# Antibody substitutions against an Oerskovia douganii CPCC domain protein

The target is the cysteine-rich CPCC domain-containing protein from Oerskovia douganii.

Target sequence: MTVGSARPENFPCPCCGYLVFESRPGSQSICPVCFWEDDEMQLRWPLLAGCSNKVSLVEAQANYQLLGASEERFLTKVRIAEKCESRSPGWRVIDLSRDIFEATLESWRPWPKDRVVLYWWTPQFWNLHPRLD

Starting Fv, with heavy chain (HC) and light chain (LC) each numbered sequentially: VH: QVQLQQSGPELVRPGVSVKISCKGSGHSSRRQISHWVRQSHVKSLEWIGVIRLDDGETNYNQRFKGKATMTVDKSSSTAYLELARLTSEDSAIYYCSRYDVEDDKLVEYWGQGTTLTVSS VL: DIMLTQSPLSLPVSLGDQASISCRSSQGLLYINLSSFFEWYLQKPGQSPKLLIYKVSKLSSGVPDRFSGSGSGTDFILKISRVEAEDLGVYYCFQAYKNRITFGGGTKLEIK

Predicted starting complex, target first:
Amino acid sequence: MTVGSARPENFPCPCCGYLVFESRPGSQSICPVCFWEDDEMQLRWPLLAGCSNKVSLVEAQANYQLLGASEERFLTKVRIAEKCESRSPGWRVIDLSRDIFEATLESWRPWPKDRVVLYWWTPQFWNLHPRLD
Amino acid sequence: QVQLQQSGPELVRPGVSVKISCKGSGHSSRRQISHWVRQSHVKSLEWIGVIRLDDGETNYNQRFKGKATMTVDKSSSTAYLELARLTSEDSAIYYCSRYDVEDDKLVEYWGQGTTLTVSS
Amino acid sequence: DIMLTQSPLSLPVSLGDQASISCRSSQGLLYINLSSFFEWYLQKPGQSPKLLIYKVSKLSSGVPDRFSGSGSGTDFILKISRVEAEDLGVYYCFQAYKNRITFGGGTKLEIK
Repeated sequence: MTVGSARPENFPCPCCGYLVFESRPGSQSICPVCFWEDDEMQLRWPLLAGCSNKVSLVEAQANYQLLGASEERFLTKVRIAEKCESRSPGWRVIDLSRDIFEATLESWRPWPKDRVVLYWWTPQFWNLHPRLD
Repeated sequence: QVQLQQSGPELVRPGVSVKISCKGSGHSSRRQISHWVRQSHVKSLEWIGVIRLDDGETNYNQRFKGKATMTVDKSSSTAYLELARLTSEDSAIYYCSRYDVEDDKLVEYWGQGTTLTVSS
Repeated sequence: DIMLTQSPLSLPVSLGDQASISCRSSQGLLYINLSSFFEWYLQKPGQSPKLLIYKVSKLSSGVPDRFSGSGSGTDFILKISRVEAEDLGVYYCFQAYKNRITFGGGTKLEIK
């Protein structure tokens, strides 16, 4: 990856913030650090449970902060992040008092063409201006 | 079996600092999160904070900011709690803990506790 | 901070009695999936606290099924269907809503 192209970067796990995924949101890869499965439905609707992950993203984040894994049953499967696995710059857990998410699955708003805009902690987050976006 | 071994009791004068250790072994050495809690006669259980063993990231109870400093030694699975400018109000038993899973159910390992006595 | 108020402060029982311990939070533990951060601990004399119940109602490993937990919002209850001598000690509730962890003040379960 040395000639004229954007260097491929790993993408963050939204549960733990570490750059562990090789693809944009929706890969269904499992994060080795927290055991969150990359489900774009649960990224777009962080209170949605019972999709690829039994728990919602908000619940998984709280589990990770408290226990060290997205769910307690995965505590024996996760590992500490490796030195080469950095955290996405500015990553933080969702704060429902300040971060704006769509209320229902029946939103008329189409999926974004680039799903990285679903990352709530980044300046590219598509809901920074919820009444204009 | 002992999973979290804490350093021994401390008897100190007001104004000094102490550093308490909590070393994980066995299953607990692979857990990524250490919690710190203290217990006194007056206030009972108080959460001090949590530290991530992988990168040393911390989340402190606001009441302990400036009082407590948590650090880790990742290679030895050891978490440290340093307490500064001690007063008699800091006299308590200090515990570390880490969550784990046994038989698909949550369990929490606790250190044996470190008694800190601050007397003039 | 979210304050947890336990009642009663002391609960004298005879062995075999049913026991019920209450914990009330100073604000609602909103978002139902976040109530999974409500726990109960038992501390026996001279010992570290031990996790009994997590996620409001799930039993920790090795905890007998005579223990049960329930509740939502502001009101949470621990029940023991038949108290045994090994159940004596101080019970604490715990919450971790929005990563702000607090404990209740404790309820001592003791023999009449």

Nothing here rests on binding measurements; every structure and effect is a prediction.

## HC Q32H, H35M and Y99L

In the starting design, HC Q32 hydrogen-bonds to the backbone of target R79 and packs against R79 and I80. HC H35 bonds to the backbone of target L66, while HC Y99 rests on L66 and L67.

Replacing all three is predicted to be severely damaging, so the starting design remains the incumbent. The mutant cannot be placed on the target with confidence. Methionine lacks histidine's hydrogen-bonding ring and leucine covers less surface than tyrosine, either of which could weaken the hold on L66.

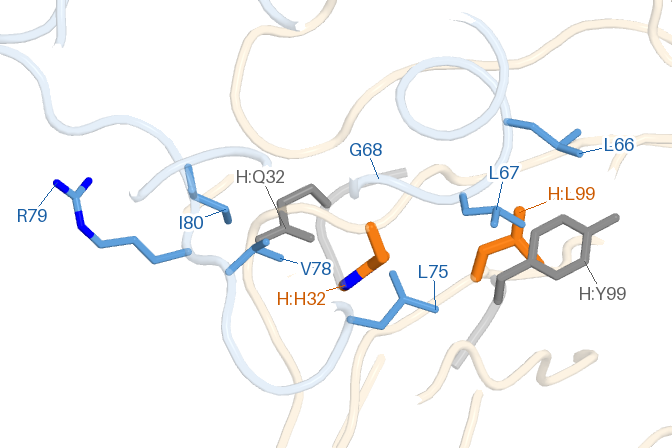
HC Q32H and Y99L are overlaid on the earlier pose near target L66, L67, R79 and I80, with old side chains gray, new ones orange and target residues blue. Each close-up shows one of several predicted models, with close polar atoms joined by dashes; only those that persist from model to model count as bonds in the text.

## HC R52F and LC R100P

HC R52, in CDR-H2, lies against target Y64, with its positive charge close to target R87. LC R100, in CDR-L3, has no lasting target contact.

The pair is predicted to be advantageous and becomes the incumbent. HC F52 packs against both Y64 and Q65, while LC P100 stays out of contact. An aromatic ring plausibly keeps the packing while removing charge repulsion, though an indirect contribution from the proline cannot be excluded.

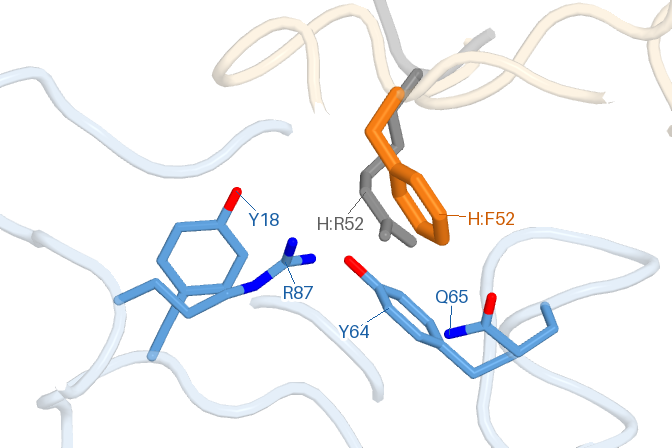
HC R52F is shown with target Y18, Y64, Q65 and R87.

## HC F52L and LC F37Y

HC F52 covers target Y64 and Q65, and LC F37, in CDR-L1, sits against target E59, A62 and N63.

These conservative-looking substitutions are predicted to be highly damaging, and neither is kept. No reliable binding mode emerges. Leucine may offer too little flat surface to Y64, or the added hydroxyl may crowd the target helix.

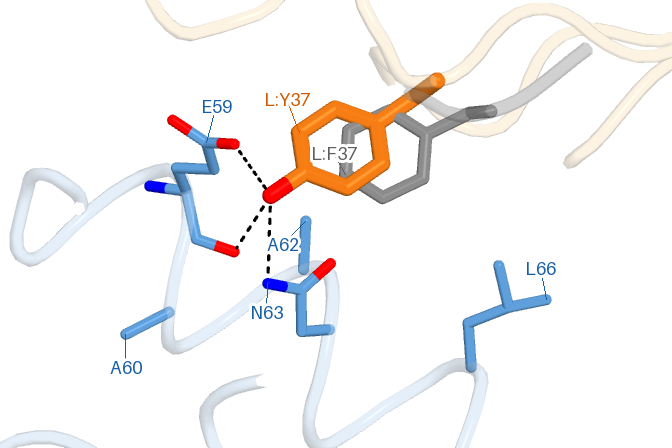
LC F37Y is shown beside target E59, A62, N63 and L66.

## HC I33V, D54S and V101T

HC I33 contacts target L66, L67 and G68. HC D54 touches target I80 and hydrogen-bonds to the A81 backbone. HC V101, in CDR-H3, packs against target E72 and L75.

This mutant takes over as incumbent, its substitutions predicted to be advantageous together. HC V33 retains L67 and G68, HC S54 keeps the backbone bond and packs on A81, and HC T101 bonds to the E72 backbone. Threonine adds a hydroxyl to a valine-like shape, which may help offset lost contacts, including the bond from LC S36 to target E59.

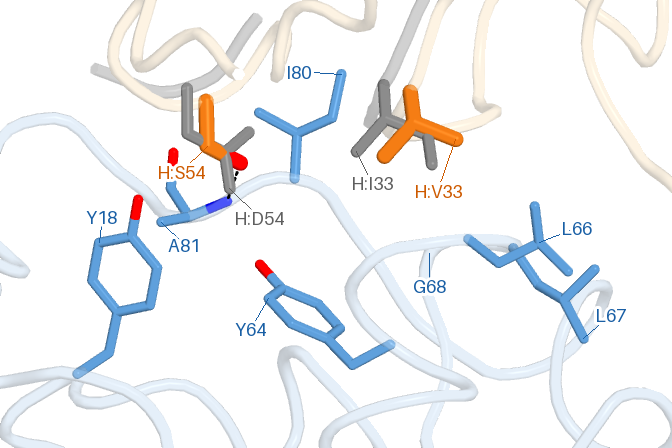
HC I33V and D54S appear with target L66, L67, G68, I80 and A81.

## HC S54K and Y99Q, LC S35G and I101V

HC S54 bonds to the target A81 backbone, and HC Y99 covers target L66 and L67. LC S35 hydrogen-bonds to target E59, while LC I101 only grazes L66.

The combination is predicted to be very damaging and is discarded. Its placement is too uncertain to read contacts from. Possible causes include a long lysine in serine's small space and a polar glutamine facing two leucines.

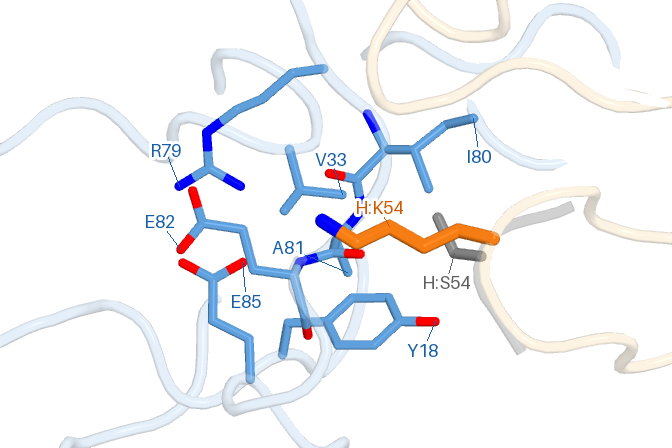
HC S54K is overlaid on the earlier pose near target Y18, I80 and A81.

## HC R31N, S54I and L106Y, LC F37I

HC R31 and S54 bond to the backbone of target L75 and A81, respectively. HC L106 touches target L67, and LC F37 packs against target A62, N63 and L66.

The incumbent stays, because this set is predicted to be strongly damaging. HC N31 switches to target V33 and V78, HC I54 packs on I80 without the backbone bond, and HC Y106 reaches L67 and E72. LC I37 just brushes A62, and HC Q32 loses its bonds to the target V33 and R79 backbones. The new contacts apparently cannot replace the original anchors and the aromatic packing.

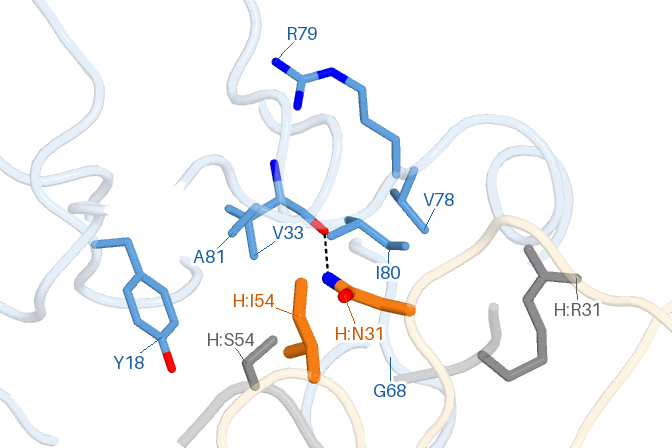
HC R31N and S54I are shown among target V33, V78, I80 and A81.

## HC V50H and D100V

Both residues are peripheral, with HC V50 skimming target Q65 and HC D100 skimming target L75 and T76.

The pair is predicted to be damaging and is dropped. HC H50 does hydrogen-bond to both the backbone and side chain of Q65, while HC V100 remains marginal and HC V33 loses target G68. The contacts leave the result largely unexplained, although burying a polar ring can cost more than its bonds return.

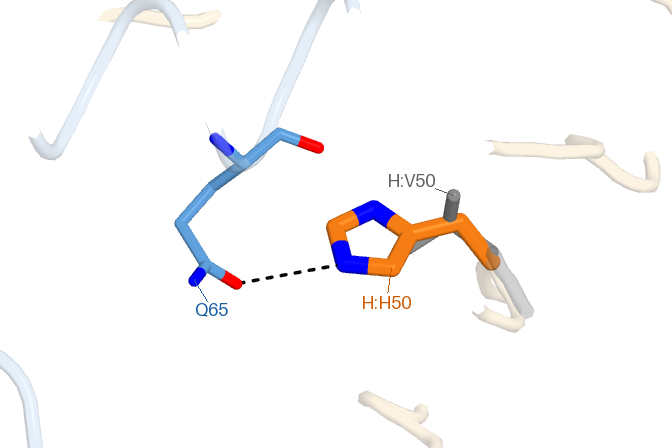
HC V50H is shown next to target Q65.

## HC S29Y and L53R, LC Y31H and L34I

HC S29 and L53 lightly touch target I80. LC Y31 has no stable contact, and LC L34 packs against target V58 and E59.

Together these are predicted to be advantageous, giving a new incumbent. HC R53 packs on I80, LC I34 keeps V58, and neither HC Y29 nor LC H31 engages steadily. HC Q32 trades its backbone bonds for contact with target Y64, and HC S54 gains target Y18. The benefit may come from this resettling of the heavy-chain loops.

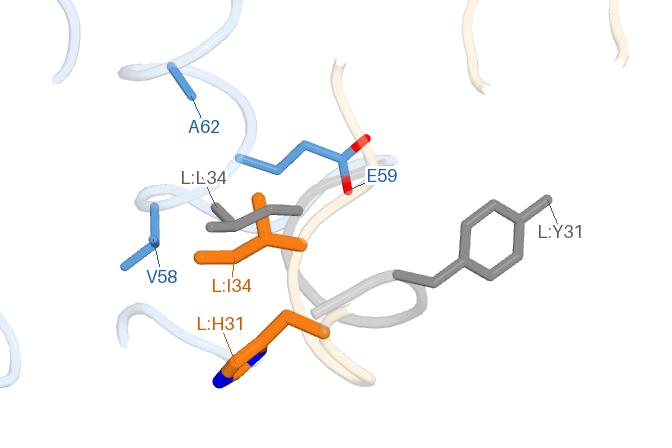
LC L34I and Y31H appear with target V58, E59 and A62.

## HC V33Y, LC S35D, F94L and I101L

HC V33 fits against target L67 and G68. LC S35 bonds to target E59 in its modelled contacts, and LC F94 and I101 sit at the edge of target L66.

This group is predicted to be severely damaging and is not carried forward. The model finds no dependable arrangement. Tyrosine may be too bulky against the helix end at G68, and aspartate would put a negative charge beside E59.

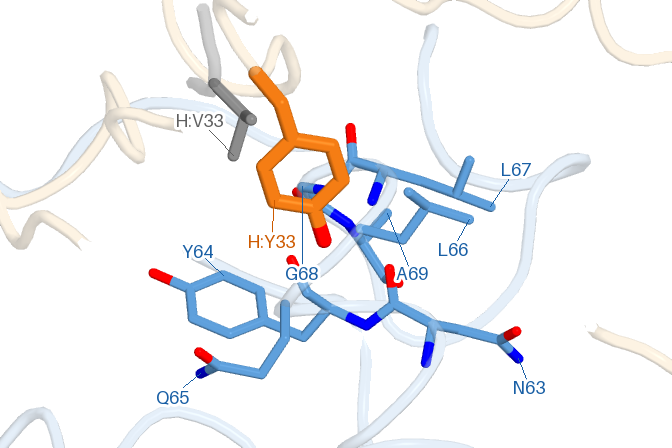
HC V33Y is overlaid on the earlier pose near target Y64, L66, L67 and G68.

## HC R53M, D100G and L106I

HC R53 rests on target I80, HC D100 grazes target L75 and T76, and HC L106 contacts target L67 and E72.

A strongly damaging effect is predicted, so the incumbent holds. HC I106 keeps both partners, but HC M53 and G100 hardly touch the target. HC Q32 loses Y64, and HC T101 loses its bond to the E72 backbone. Glycine may loosen CDR-H3 enough to displace the neighbouring threonine.

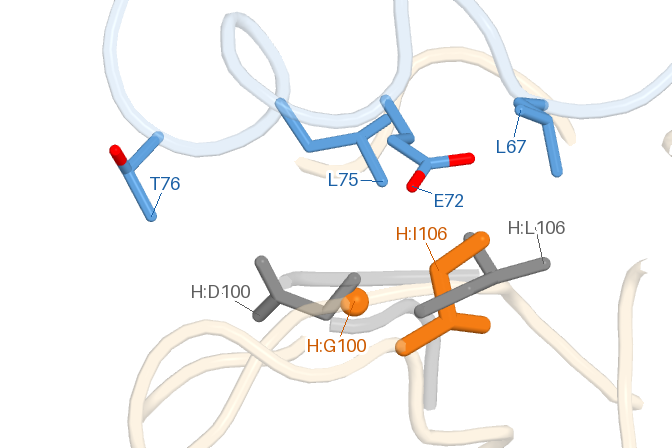
HC L106I and D100G are shown with target L67, E72, L75 and T76.

## LC K98H and I101P

Within CDR-L3, LC K98 makes no persistent target contact and LC I101 only brushes target L66.

These substitutions are predicted to be damaging, and both are left behind. Neither new residue contacts the target steadily, and HC H35 even gains packing on L66, so the contacts offer little explanation. A second proline directly after LC P100 might distort the loop.

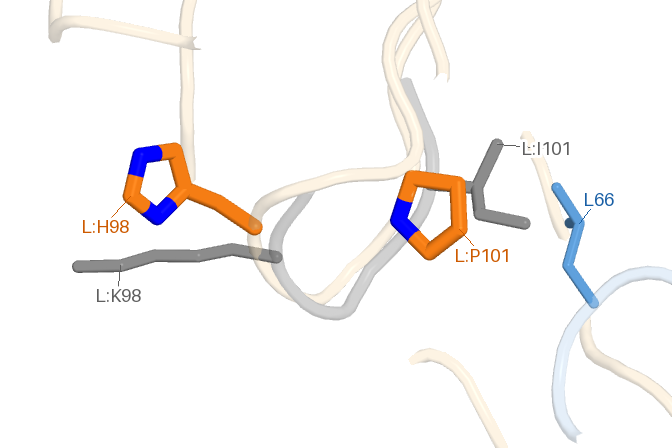
LC I101P and K98H are shown near target L66.

## HC R53A and D100T, LC N33S and I34L

HC R53 packs against target I80, and HC D100 lies at the fringe of target L75 and T76. LC N33 skims target L47, S56 and E59, while LC I34 touches target V58.

The mutant is predicted to be advantageous and replaces the incumbent. HC A53 still reaches I80, now joined by HC R30. HC T100 stays peripheral, and LC S33 and the restored L34 only graze E59. Position 53 evidently needs no long side chain to touch I80, but the small contact changes do not identify the source of the gain.

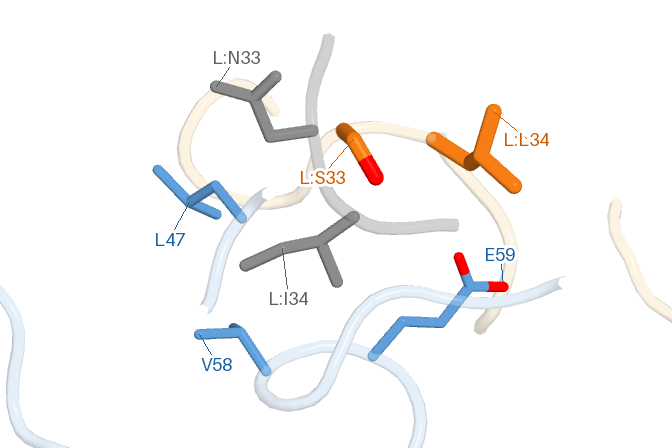
LC N33S and I34L appear beside target L47, V58 and E59.

## HC F52R, S54Y, Y99W and L106W

HC F52 contacts target Y64 and Q65, and HC S54 nestles against target Y18 and A81. HC Y99 and L106 share target L67, also touching L66 and E72, respectively.

Changing all four is predicted to be highly damaging, leaving the incumbent in place. No credible complex is obtained. Three enlarged side chains probably crowd the interface, and arginine could restore the repulsion with target R87.

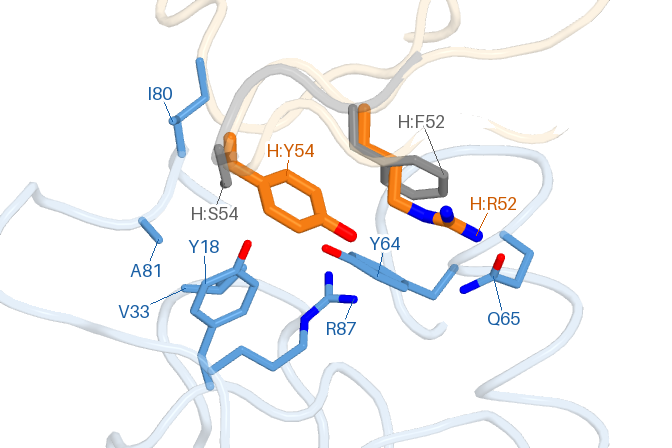
HC S54Y and F52R are overlaid on the earlier pose near target Y18, Y64, A81 and R87.

## HC D55E and T101D

HC D55 hydrogen-bonds to target Y18 and forms a salt bridge with target R87. HC T101 bonds to the target E72 backbone.

Neither substitution is retained, as the pair is predicted to be damaging. HC E55 merely packs on Y18, losing both polar interactions. HC D101 gains bonds to target L75 and T76, but HC R30, R31 and Q32 all lose contacts. Glutamate may be too long for the Y18–R87 geometry, and the new aspartate sits near acidic E72.

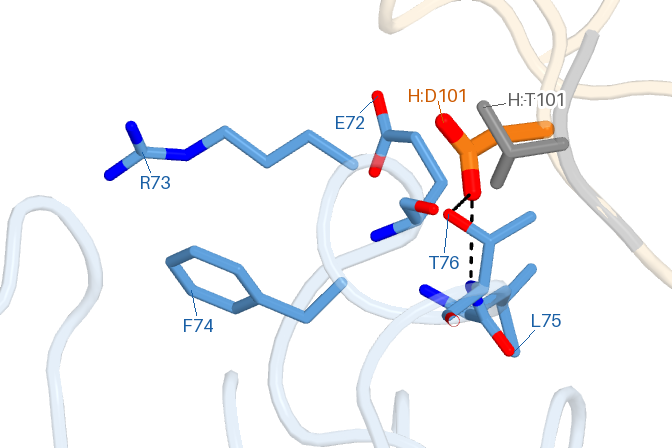
HC T101D is shown with target E72, R73, L75 and T76.

## HC R30H and Y99T

HC R30 leans on target I80, and HC Y99 spans target L66 and L67.

The predicted effect is very damaging, and the incumbent is unchanged. The mutant has no trustworthy position on the target. Threonine probably leaves much of the leucine pair uncovered, although the histidine may also contribute.

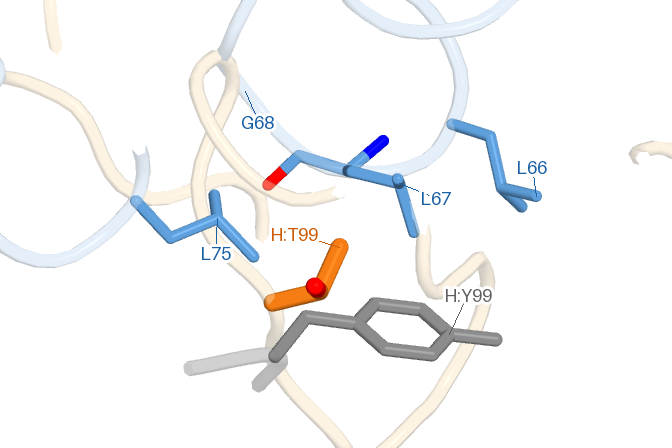
HC Y99T is overlaid on the earlier pose near target L66, L67 and L75.

## HC A53T and Y99W, LC E39Q and Y54L

HC A53 touches target I80, and HC Y99 covers target L66 and L67. LC E39 grazes L66, while framework residue LC Y54 packs against target E72.

This set is predicted to be severely damaging and is set aside. Its binding mode is unresolved. Tryptophan preserves aromatic character but may not fit tyrosine's space, and leucine removes the ring beside E72.

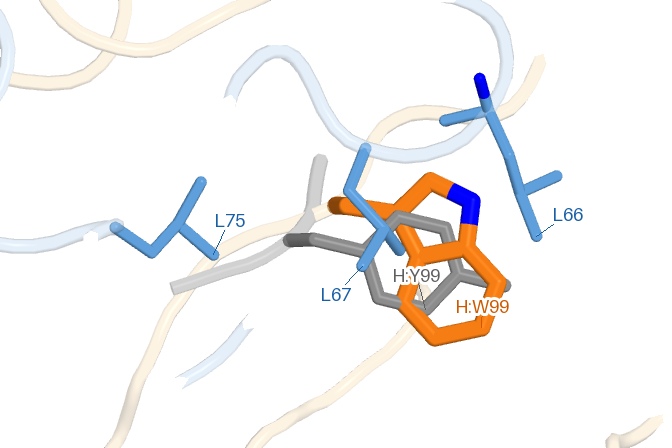
HC Y99W is shown with target L66, L67 and L75.

## The resulting design

The best design overall is the incumbent established by HC R53A and D100T with LC N33S and I34L. Relative to the start, it carries HC S29Y, I33V, R52F, L53A, D54S, D100T and V101T, plus LC Y31H, N33S and R100P. Together these are predicted to be strongly advantageous, with a confidently modelled interface.

Final sequences: VH: QVQLQQSGPELVRPGVSVKISCKGSGHSYRRQVSHWVRQSHVKSLEWIGVIFASDGETNYNQRFKGKATMTVDKSSSTAYLELARLTSEDSAIYYCSRYTTEDDKLVEYWGQGTTLTVSS VL: DIMLTQSPLSLPVSLGDQASISCRSSQGLLHISLSSFFEWYLQKPGQSPKLLIYKVSKLSSGVPDRFSGSGSGTDFILKISRVEAEDLGVYYCFQAYKNPITFGGGTKLEIK

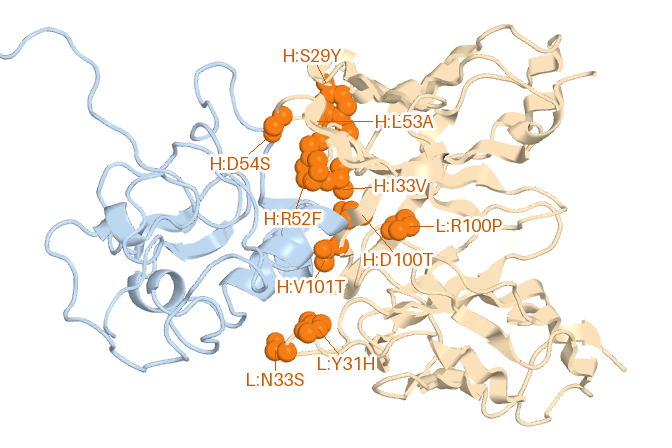
The whole final complex shows the target in pale blue, the binder in pale orange and side chains that differ from the start as orange spheres.

## What this target wants

The predictions favor close-fitting coverage of target L66 and L67 by HC Y99, V33 and L106 and LC A96, with HC H35 bonding to the L66 backbone. Every mutant replacing HC Y99 loses a confident pose, although none changes it alone. Phenylalanine is favored at HC 52, against target Y64 and Q65, and at LC 37, against A62 and N63.

Around target Y18, I80 and A81, the preferred residues are small HC A53 and S54, supported by HC R30 and K74. Charges are best complemented, with HC D55 and E57 facing target R87 and LC K55 facing E72. HC R31 and T101 supply hydrogen bonds to the target backbone.

The predictions argue against bulk at HC 33 or 54, like charges near target R87, E59 or E72, glycine at HC 100, and new contacts gained at the expense of existing anchors. Because every mutant combines substitutions, these preferences for individual positions remain inferences.